Reading a nanobody interface built around an exposed tryptophan

The feature that stands out on this target is a tryptophan sitting in a helix at the centre of the binding site, offering a binder a broad, flat, greasy surface. The target is a carboxymuconolactone decarboxylase-like domain-containing protein, and the binder is a nanobody. Everything here is computed, not measured: the structures come from a prediction model, and each reported effect rests on that model's own score for the interface. Residues are numbered sequentially along each chain as shown.

Target sequence: MTPDVPDRAALAQLAPRLARLAEETLFGDIWQRPTLSARERSLITLAILASLGWVQQLPWHIAFARQNGLSRDELEELFTHLAFYAGLPAAVTAVGYLPPREEVTPCR
Starting nanobody: EVQLVESGGGLVQAGGSLRLFCAASGFTFSDYVMAWLRQAPGKRREWVALIISDGDAIYADSVKDRFTISRDNAKNTVSLQMNSLKPEDTAIYFCARRDQPFLDLWGQGTQVTVSS

Modelled complex:
């Protein structure tokens, strides 16, 4: 059975060098470099995770992408685009993790 | 000072409902994704639901349409409304803070027991 979500302590105990690389190098350095924005990095990361079937990581990176300025509509478009390059099953799986479409409320 | 405290656990009959609460203190609550996880006896801890600062939520397949996560950024609380409870939902439920790439702050947990 694949682990659902490793926490900091769990990953550090299981693989301390990997945990340090993820925290300090990947998220603390690479993600902070200005050449690509955090928004652009989230698009790339989600496309890879969805295409390779890393479904345990998708919900967390969807939430992170929202924090980085991507809208639900933009994420839906990303996964729709993905279907034509990585396959419909990968796209449908990823879309299944998006929050429900917001109901349109008349302007007040 | 920095902490999460869960409450609302208890014993409930299958088909029933229960509402869990999580109070956050010591950090800027509205900046963080918050989550509920659970751990049944002899099983690995599993993700249940997460909620983004704007209130949008994502659910694990096993609880989708039965559970609702919500947050009140003014009161620094996260709650989990659990409906149509099944014996399989029996677990210790944990509130957690997400600071990518990790869940880095945890509550002590609250026991939920669903009798058949």
């Amino acid at each position: 059975m694949t682990p659902d979500v490793p926490d900091r302590a769990a990953l550090a105990q299981l693989a301390p060098r990997l945990a340090r690389l993820a925290e300090e190098t990947l998220f603390g350095d690479i993600w902070q470099r200005p050449t690509l924005s955090a928004r652009e990095r989230s698009l790339i990361t989600l496309a890879i995770l969805a295409s390779l079937g890393w479904v345990q990581q998708l919900p967390w990176h969807i939430a992170f992408a929202r924090q980085n300025g991507l809208s639900r509509d933009e994420l839906e478009e990303l996964f729709t685009h993905l279907a034509f390059y990585a396959g419909l099953p990968a796209a449908v799986t990823a879309v299944g993790y998006l929050p429900p479409r917001e109901e349109v409320t008349p302007c007040r | 000072e920095v902490q999460l405290v869960e409450s609302g656990g208890g014993l409930v009959q299958a088909g029933g409902s229960l509402r869990l609460f999580c109070a956050a203190s010591g950090f800027t609550f509205s900046d963080y994704v918050m989550a509920w996880l659970r751990q049944a006896p002899g099983k690995r801890r599993e993700w249940v639901a997460l909620i983004i600062s704007d209130g949008d939520a994502i659910y694990a397949d096993s609880v989708k349409d039965r559970f609702t996560i919500s947050r009140d950024n003014a009161k620094n609380t996260v709650s989990l409304q659990m409906n149509s409870l099944k014996p399989e939902d029996t677990a210790i439920y944990f509130c957690a803070r997400r600071d990518q790439p990790f869940l880095d702050l945890w509550g002590q947990g609250t026991q939920v027991t669903v009798s058949s």

That tryptophan is the target's Trp60. In the starting design it is touched by the binder's Ala35, Trp47, Leu50, Arg98 and Leu103. Around it lie a greasy patch (target Phe27, Ala63 and Phe64) and several charged residues, notably target Arg8, Arg66 and Asp7. Each design below changes the current lead, which at first is the starting nanobody.

The first mutation is Asp104Asn, in the binder's CDR3, and it is predicted to be very harmful. In the lead, Asp104 forms a salt bridge with the target's Arg8. Asparagine is nearly the same size but has no charge, so the likely reason is the loss of that ion pair. The model doesn't settle on a trustworthy pose for this design, so there are no new contacts to read. The lead is unchanged.

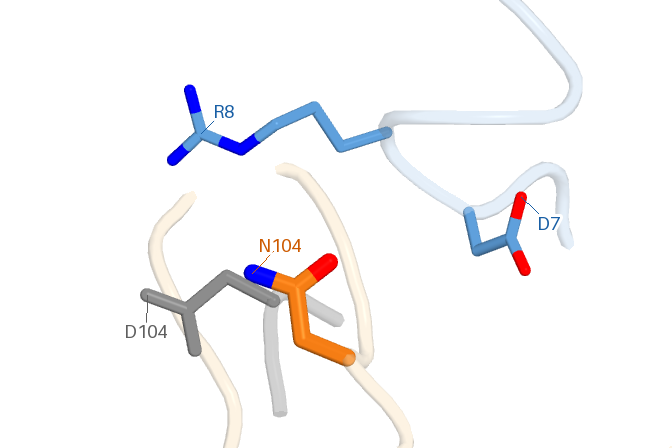
Asp104Asn laid onto the earlier design's pose, with the old side chain in gray, the new one in orange and the target's Asp7 and Arg8 in blue. Only one of the repeated predictions is pictured each time, with dashes for its possible hydrogen bonds; the text follows the consensus of the predictions, so the two can differ.

Next comes Leu50His in CDR2, which is a far poorer predicted binder. Leu50 rests against the target's Pro59, Trp60 and Ala63. Histidine puts a flat ring where a compact, branched side chain had been, and that change of shape may be what the site resists. Again the predicted pose can't be trusted, and the lead stays put.

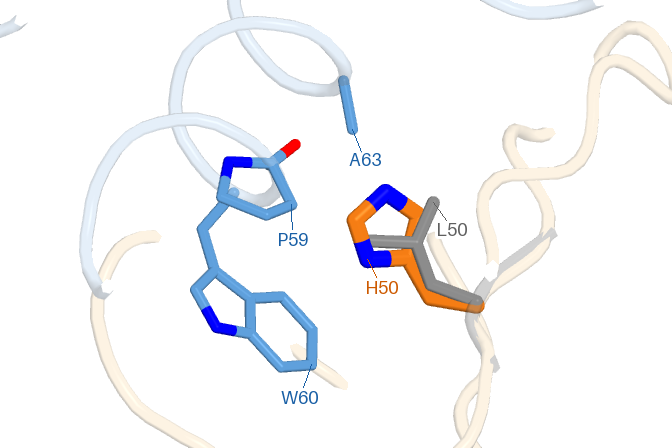
Leu50His laid onto the earlier design's pose, beside the target's Pro59, Trp60 and Ala63.

With Asp56Trp, also in CDR2, the modelled interface improves. Asp56 had a salt bridge with the target's Arg66 and touched Pro99. Trp56 gives up the ion pair but lies against target Arg66, Arg72, Leu75 and Pro99. The gain probably comes from the much larger aromatic surface, and it arrives even though the binder's Asp31 loses a backbone hydrogen bond to target Gln67 and Val33 loses Ala63. Trp56 is carried forward.

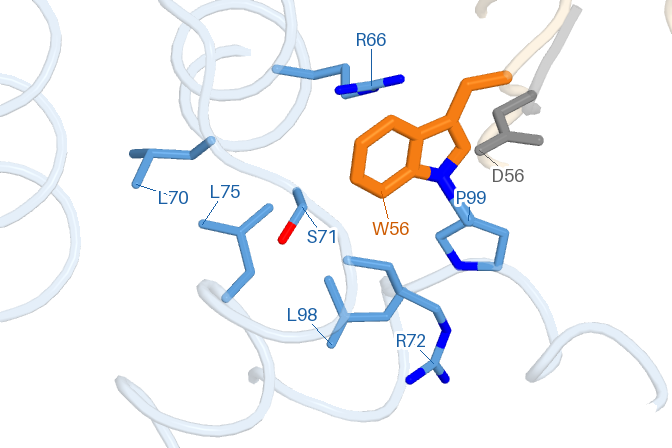
Asp56Trp near the target's Arg66, Arg72, Leu75 and Pro99.

Back at position 50, Leu50Phe is much less likely to bind, by the model. Phenylalanine is as greasy as leucine, so polarity can't be the whole story here. A ring of this size and shape probably doesn't fit against target Pro59, Trp60 and Ala63. That is only an inference, since this design has no reliable pose either. Leu50 remains in the lead.

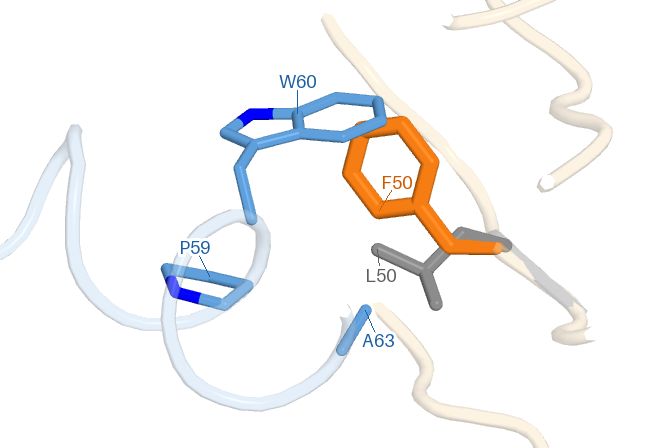
Leu50Phe laid onto the earlier design's pose, beside the target's Pro59, Trp60 and Ala63.

Ala35Phe (CDR1) and Pro101Met (CDR3) are made together, and the pair comes out far behind in the prediction. Phe35 hardly meets the target's Trp60, which Ala35 had touched. Met101 keeps Phe27 and trades Ala22 for Trp60. The binder's Arg98 picks up hydrogen bonds to Gln67 and to the backbone of Trp60, but Trp47 and Leu50 both come away from Trp60, and Arg45 loses its salt bridge with Asp7. Extra bulk may be displacing these neighbours, though the pair doesn't show which mutation is to blame. Neither is kept.

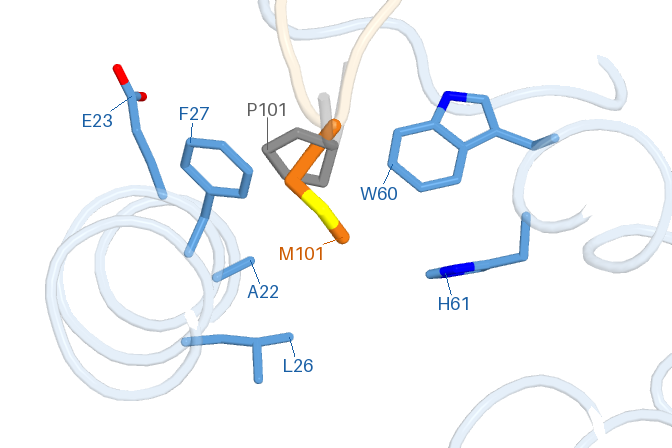
Pro101Met near the target's Ala22, Phe27, Trp60 and His61.

Another pair, Val33Ile (CDR1) and Arg98Gln (CDR3), is a better predicted binder. Ile33 touches target Ala63 as well as Gln67, where Val33 had only Gln67. Gln98 still lies against Trp60 and adds a side-chain hydrogen bond to that residue's backbone. Elsewhere, binder Asp31 and Ser53 gain hydrogen bonds to Gln67, while Arg45 loses its salt bridge with Asp7. A slightly longer greasy side chain and a neutral polar one both seem to suit their places, but the credit can't be divided between them. Both join the lead.

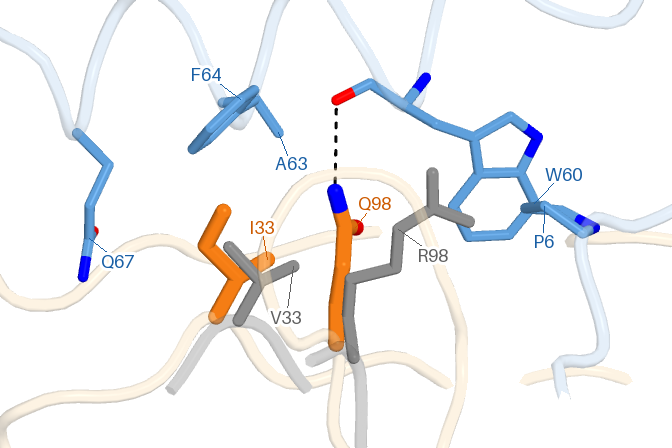
Val33Ile and Arg98Gln near the target's Trp60, Ala63 and Gln67.

Asp104Gln returns to the residue facing Arg8, and it is predicted to be harmful. Gln104 has only slight contact with the target's Arg8, and the salt bridge is gone. As with asparagine, the missing negative charge is the likeliest reason. Some greasy contacts fade too, including binder Leu37 with target Val5 and binder Gln100 with target Phe64. Asp104 stays.

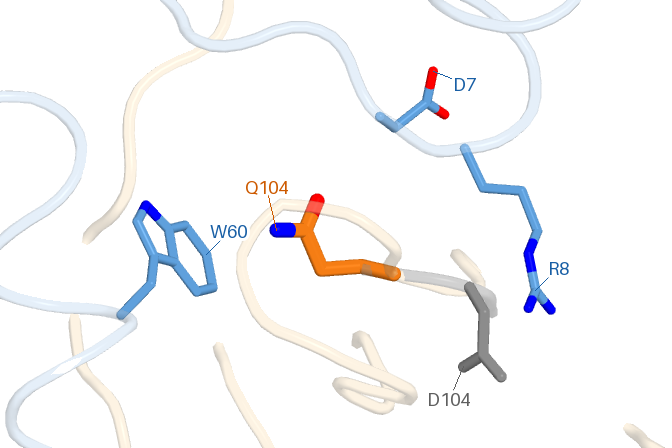
Asp104Gln near the target's Asp7, Arg8 and Trp60.

Leu103Trp, in CDR3, makes the modelled interface deteriorate sharply. Leu103 touches target Val5, Pro6 and Trp60, and its backbone hydrogen-bonds with the backbones of Pro6 and Arg8. Trp103 keeps Pro6 but loses contact with Val5 and Trp60, along with the bond to Arg8. The larger side chain is probably too big for the space leucine fills. New contacts made by the neighbouring Pro101 and Phe102 don't make up for it, and the lead keeps Leu103.

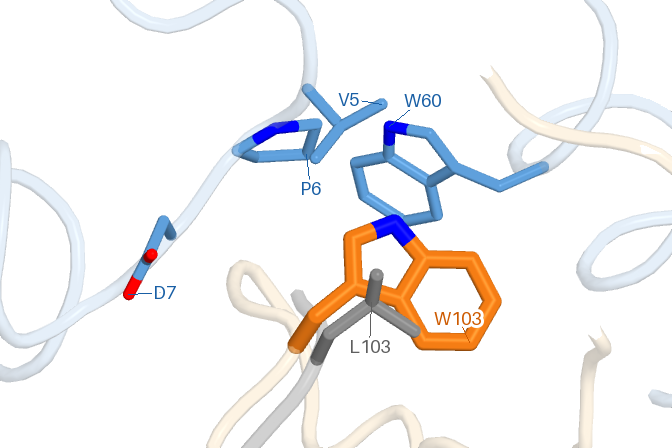
Leu103Trp near the target's Val5, Pro6, Asp7 and Trp60.

Asp54Glu and Ala57Met, both in CDR2, are tried together and are predicted to be harmless, with almost no change. Asp54 had a salt bridge with the target's Arg66, while Glu54 holds no steady contact. Met57 grazes Pro99 much as Ala57 did. The contacts don't explain why losing an ion pair costs so little; a small benefit from one mutation could be hiding a small cost from the other. The lead is not replaced.

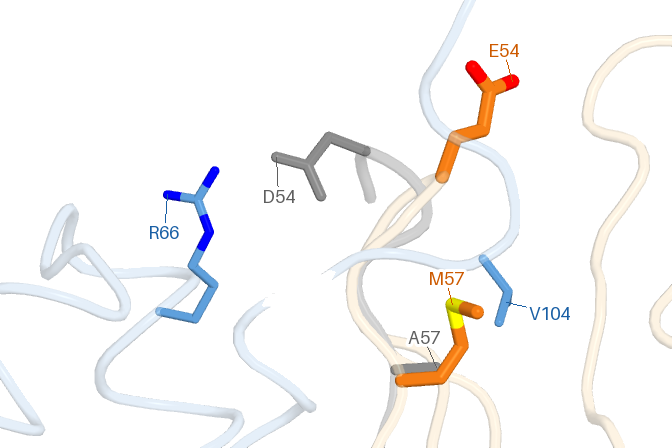
Asp54Glu and Ala57Met near the target's Arg66 and Val104.

Pro101Val, in CDR3, comes out ahead in the prediction. Pro101 touches target Phe27, His61 and Phe64; Val101 holds all three and adds Trp60. A branched, greasy side chain plausibly suits this mostly aromatic pocket. Binder Arg45 also gains a salt bridge and a backbone hydrogen bond to target Asp4, while Trp106 loses a hydrogen bond to Asp7. Val101 is carried forward.

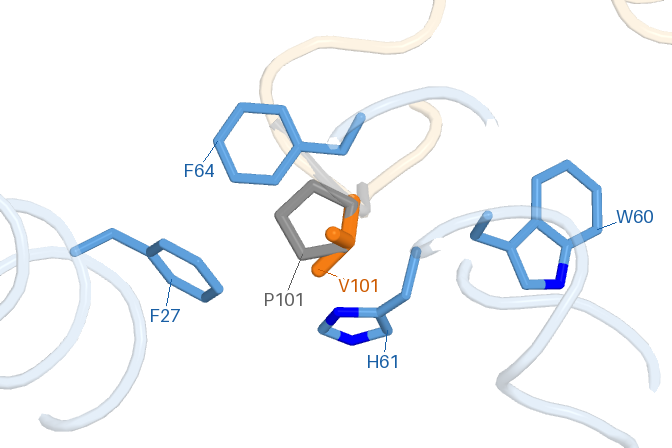
Pro101Val near the target's Phe27, Trp60, His61 and Phe64.

At the same position, Val101Asn is a poorer predicted binder. Asn101 gains a hydrogen bond to the target's His61 but loses contact with Trp60 and Phe64. Binder Arg45 also loses its salt bridge with Asp4. The likely reason is that a polar side chain is a poor match for greasy surroundings, even with one hydrogen bond in return. Val101 stays.

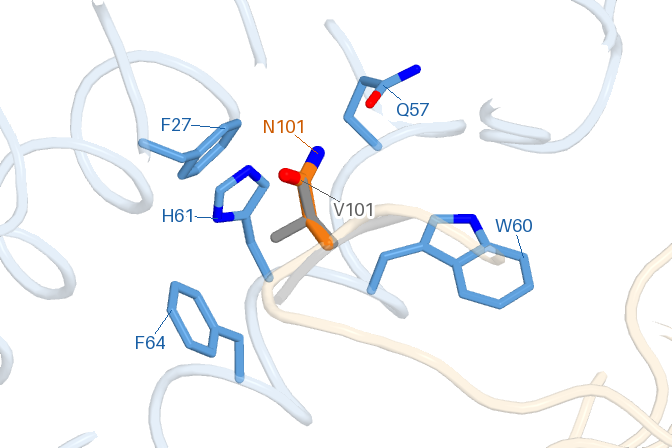
Val101Asn near the target's Phe27, Trp60, His61 and Phe64.

Tyr32Phe, in CDR1, leaves the prediction about where it was. The mutation removes only a hydroxyl group, and both side chains do no more than brush the target's Gln67. With so little contact to begin with, there is probably little to lose. Binder Asp99 gives up some packing against Arg8, without visible cost. The lead stands.

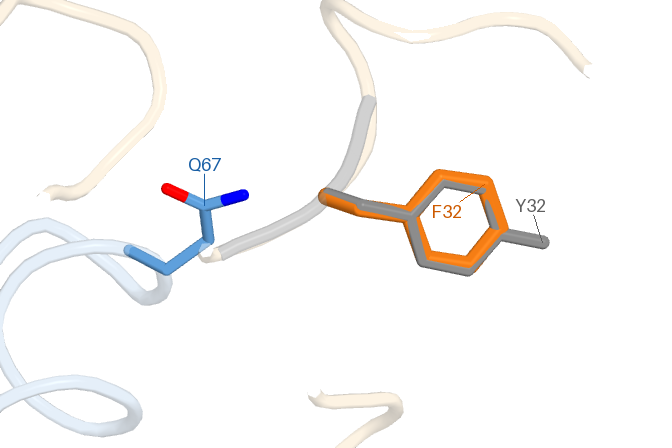
Tyr32Phe near the target's Gln67.

Ile58Phe (CDR2) and Leu103Met (CDR3) go in together, and the design is far less likely to bind, by the model. Phe58 actually touches more of the target, adding Ile62 and Ala63 to Pro59 and Pro99. Met103 keeps its backbone hydrogen bonds and Trp60 but loses the side-chain contacts with Val5 and Pro6. Binder Arg44 and Arg45 also let go of Asp4. A poorer fit at one or both positions is plausible, but the pair can't say which. Neither is kept.

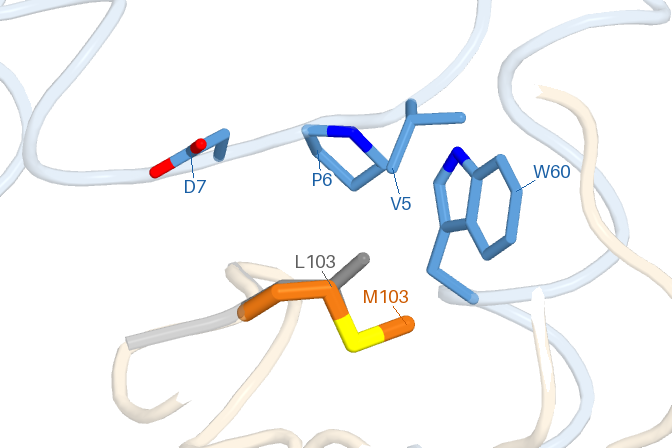
Leu103Met near the target's Val5, Pro6, Asp7 and Trp60.

Ser53Asn, in CDR2, is predicted to be neutral. Ser53 only grazes the target's Gln67, whereas Asn53 hydrogen-bonds to it, and binder Ile58 gains contact with Ile62. One more polar contact here apparently adds little, and the lead keeps Ser53.

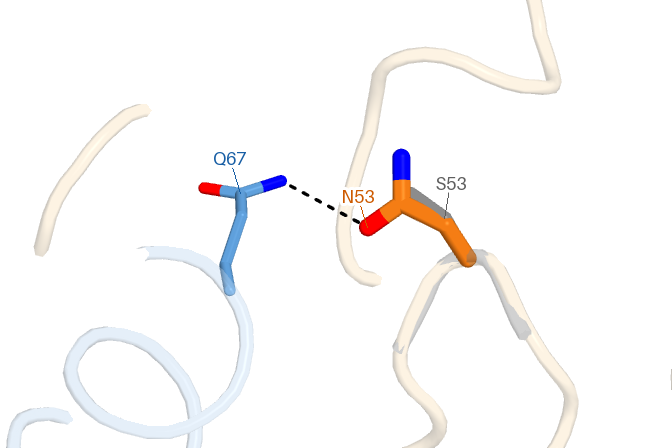
Ser53Asn near the target's Gln67.

Trp56Pro, in CDR2, is predicted to be very harmful. Trp56 covers target Ile62, Arg66, Arg72 and Pro99. Proline removes that broad ring and also stiffens the loop's backbone, which together may account for the drop. No dependable pose is predicted, so the new contacts are unknown. Trp56 stays.

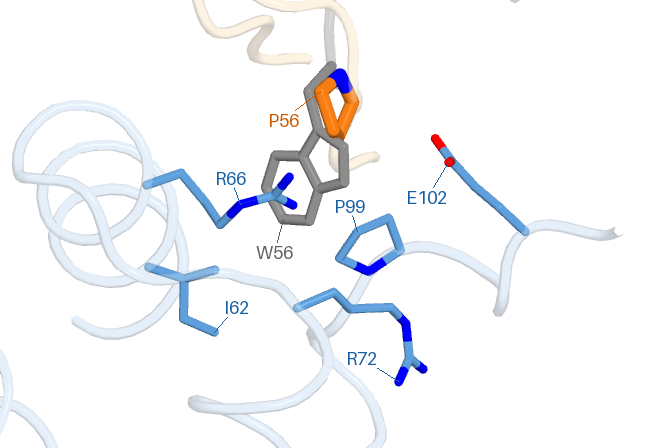
Trp56Pro near the target's Ile62, Arg66, Arg72 and Pro99.

Val101Ile, in CDR3, is predicted to make no real difference. Ile101 touches the same target residues as Val101: Phe27, Trp60, His61 and Phe64. Both side chains are branched and greasy, so the pocket probably treats them much alike. The lead keeps Val101.

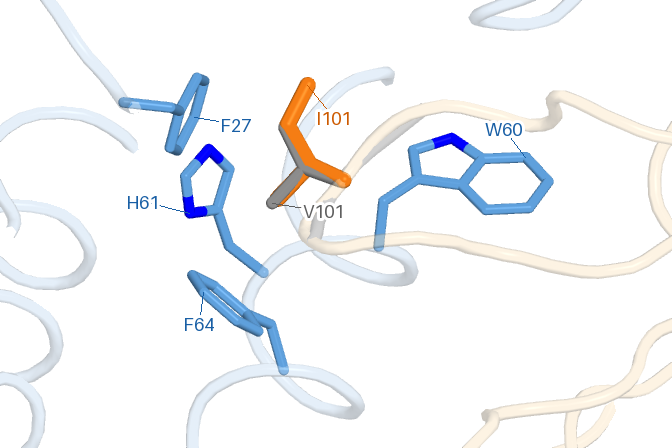
Val101Ile near the target's Phe27, Trp60, His61 and Phe64.

The best design overall is therefore the one carrying Val33Ile, Asp56Trp, Arg98Gln and Pro101Val. Its modelled interface is far better than the starting one, though whether it binds in reality is unknown.

Best design: EVQLVESGGGLVQAGGSLRLFCAASGFTFSDYIMAWLRQAPGKRREWVALIISDGWAIYADSVKDRFTISRDNAKNTVSLQMNSLKPEDTAIYFCARQDQVFLDLWGQGTQVTVSS

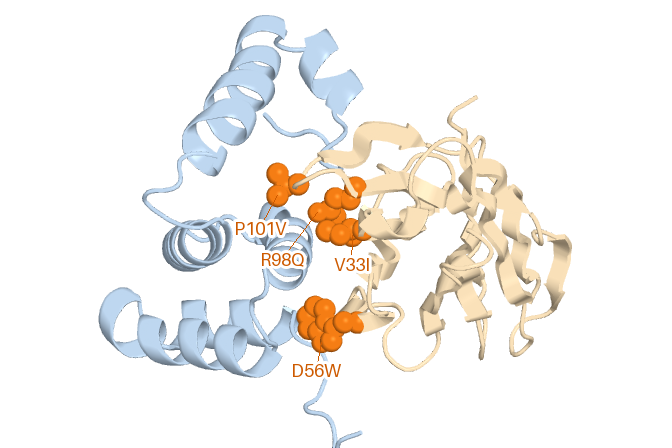
The whole complex, with the target in pale blue, the binder in pale orange and the side chains that differ from the start shown as orange spheres.

So what does this target want from a binder? The predictions favor a negative charge at position 104, facing the target's Arg8; both neutral replacements do worse. They favor leucine at position 50, against Pro59, Trp60 and Ala63, where neither ring tried is tolerated. Position 103 also favors leucine: tryptophan is clearly disfavored, while methionine is in doubt because it was tried only alongside Ile58Phe.

Position 56 favors a broad aromatic side chain across Arg66, Arg72 and Pro99, and proline should be avoided there. Position 101 favors a compact, branched, greasy side chain, valine or isoleucine, among Phe27, Trp60, His61 and Phe64. Asparagine is worse, and methionine was tested only together with Ala35Phe. Isoleucine at 33 and glutamine at 98 are favored as a pair. Positions 32 and 53 look tolerant, as do 54 and 57 when changed together, so they are less promising places to look for large predicted gains.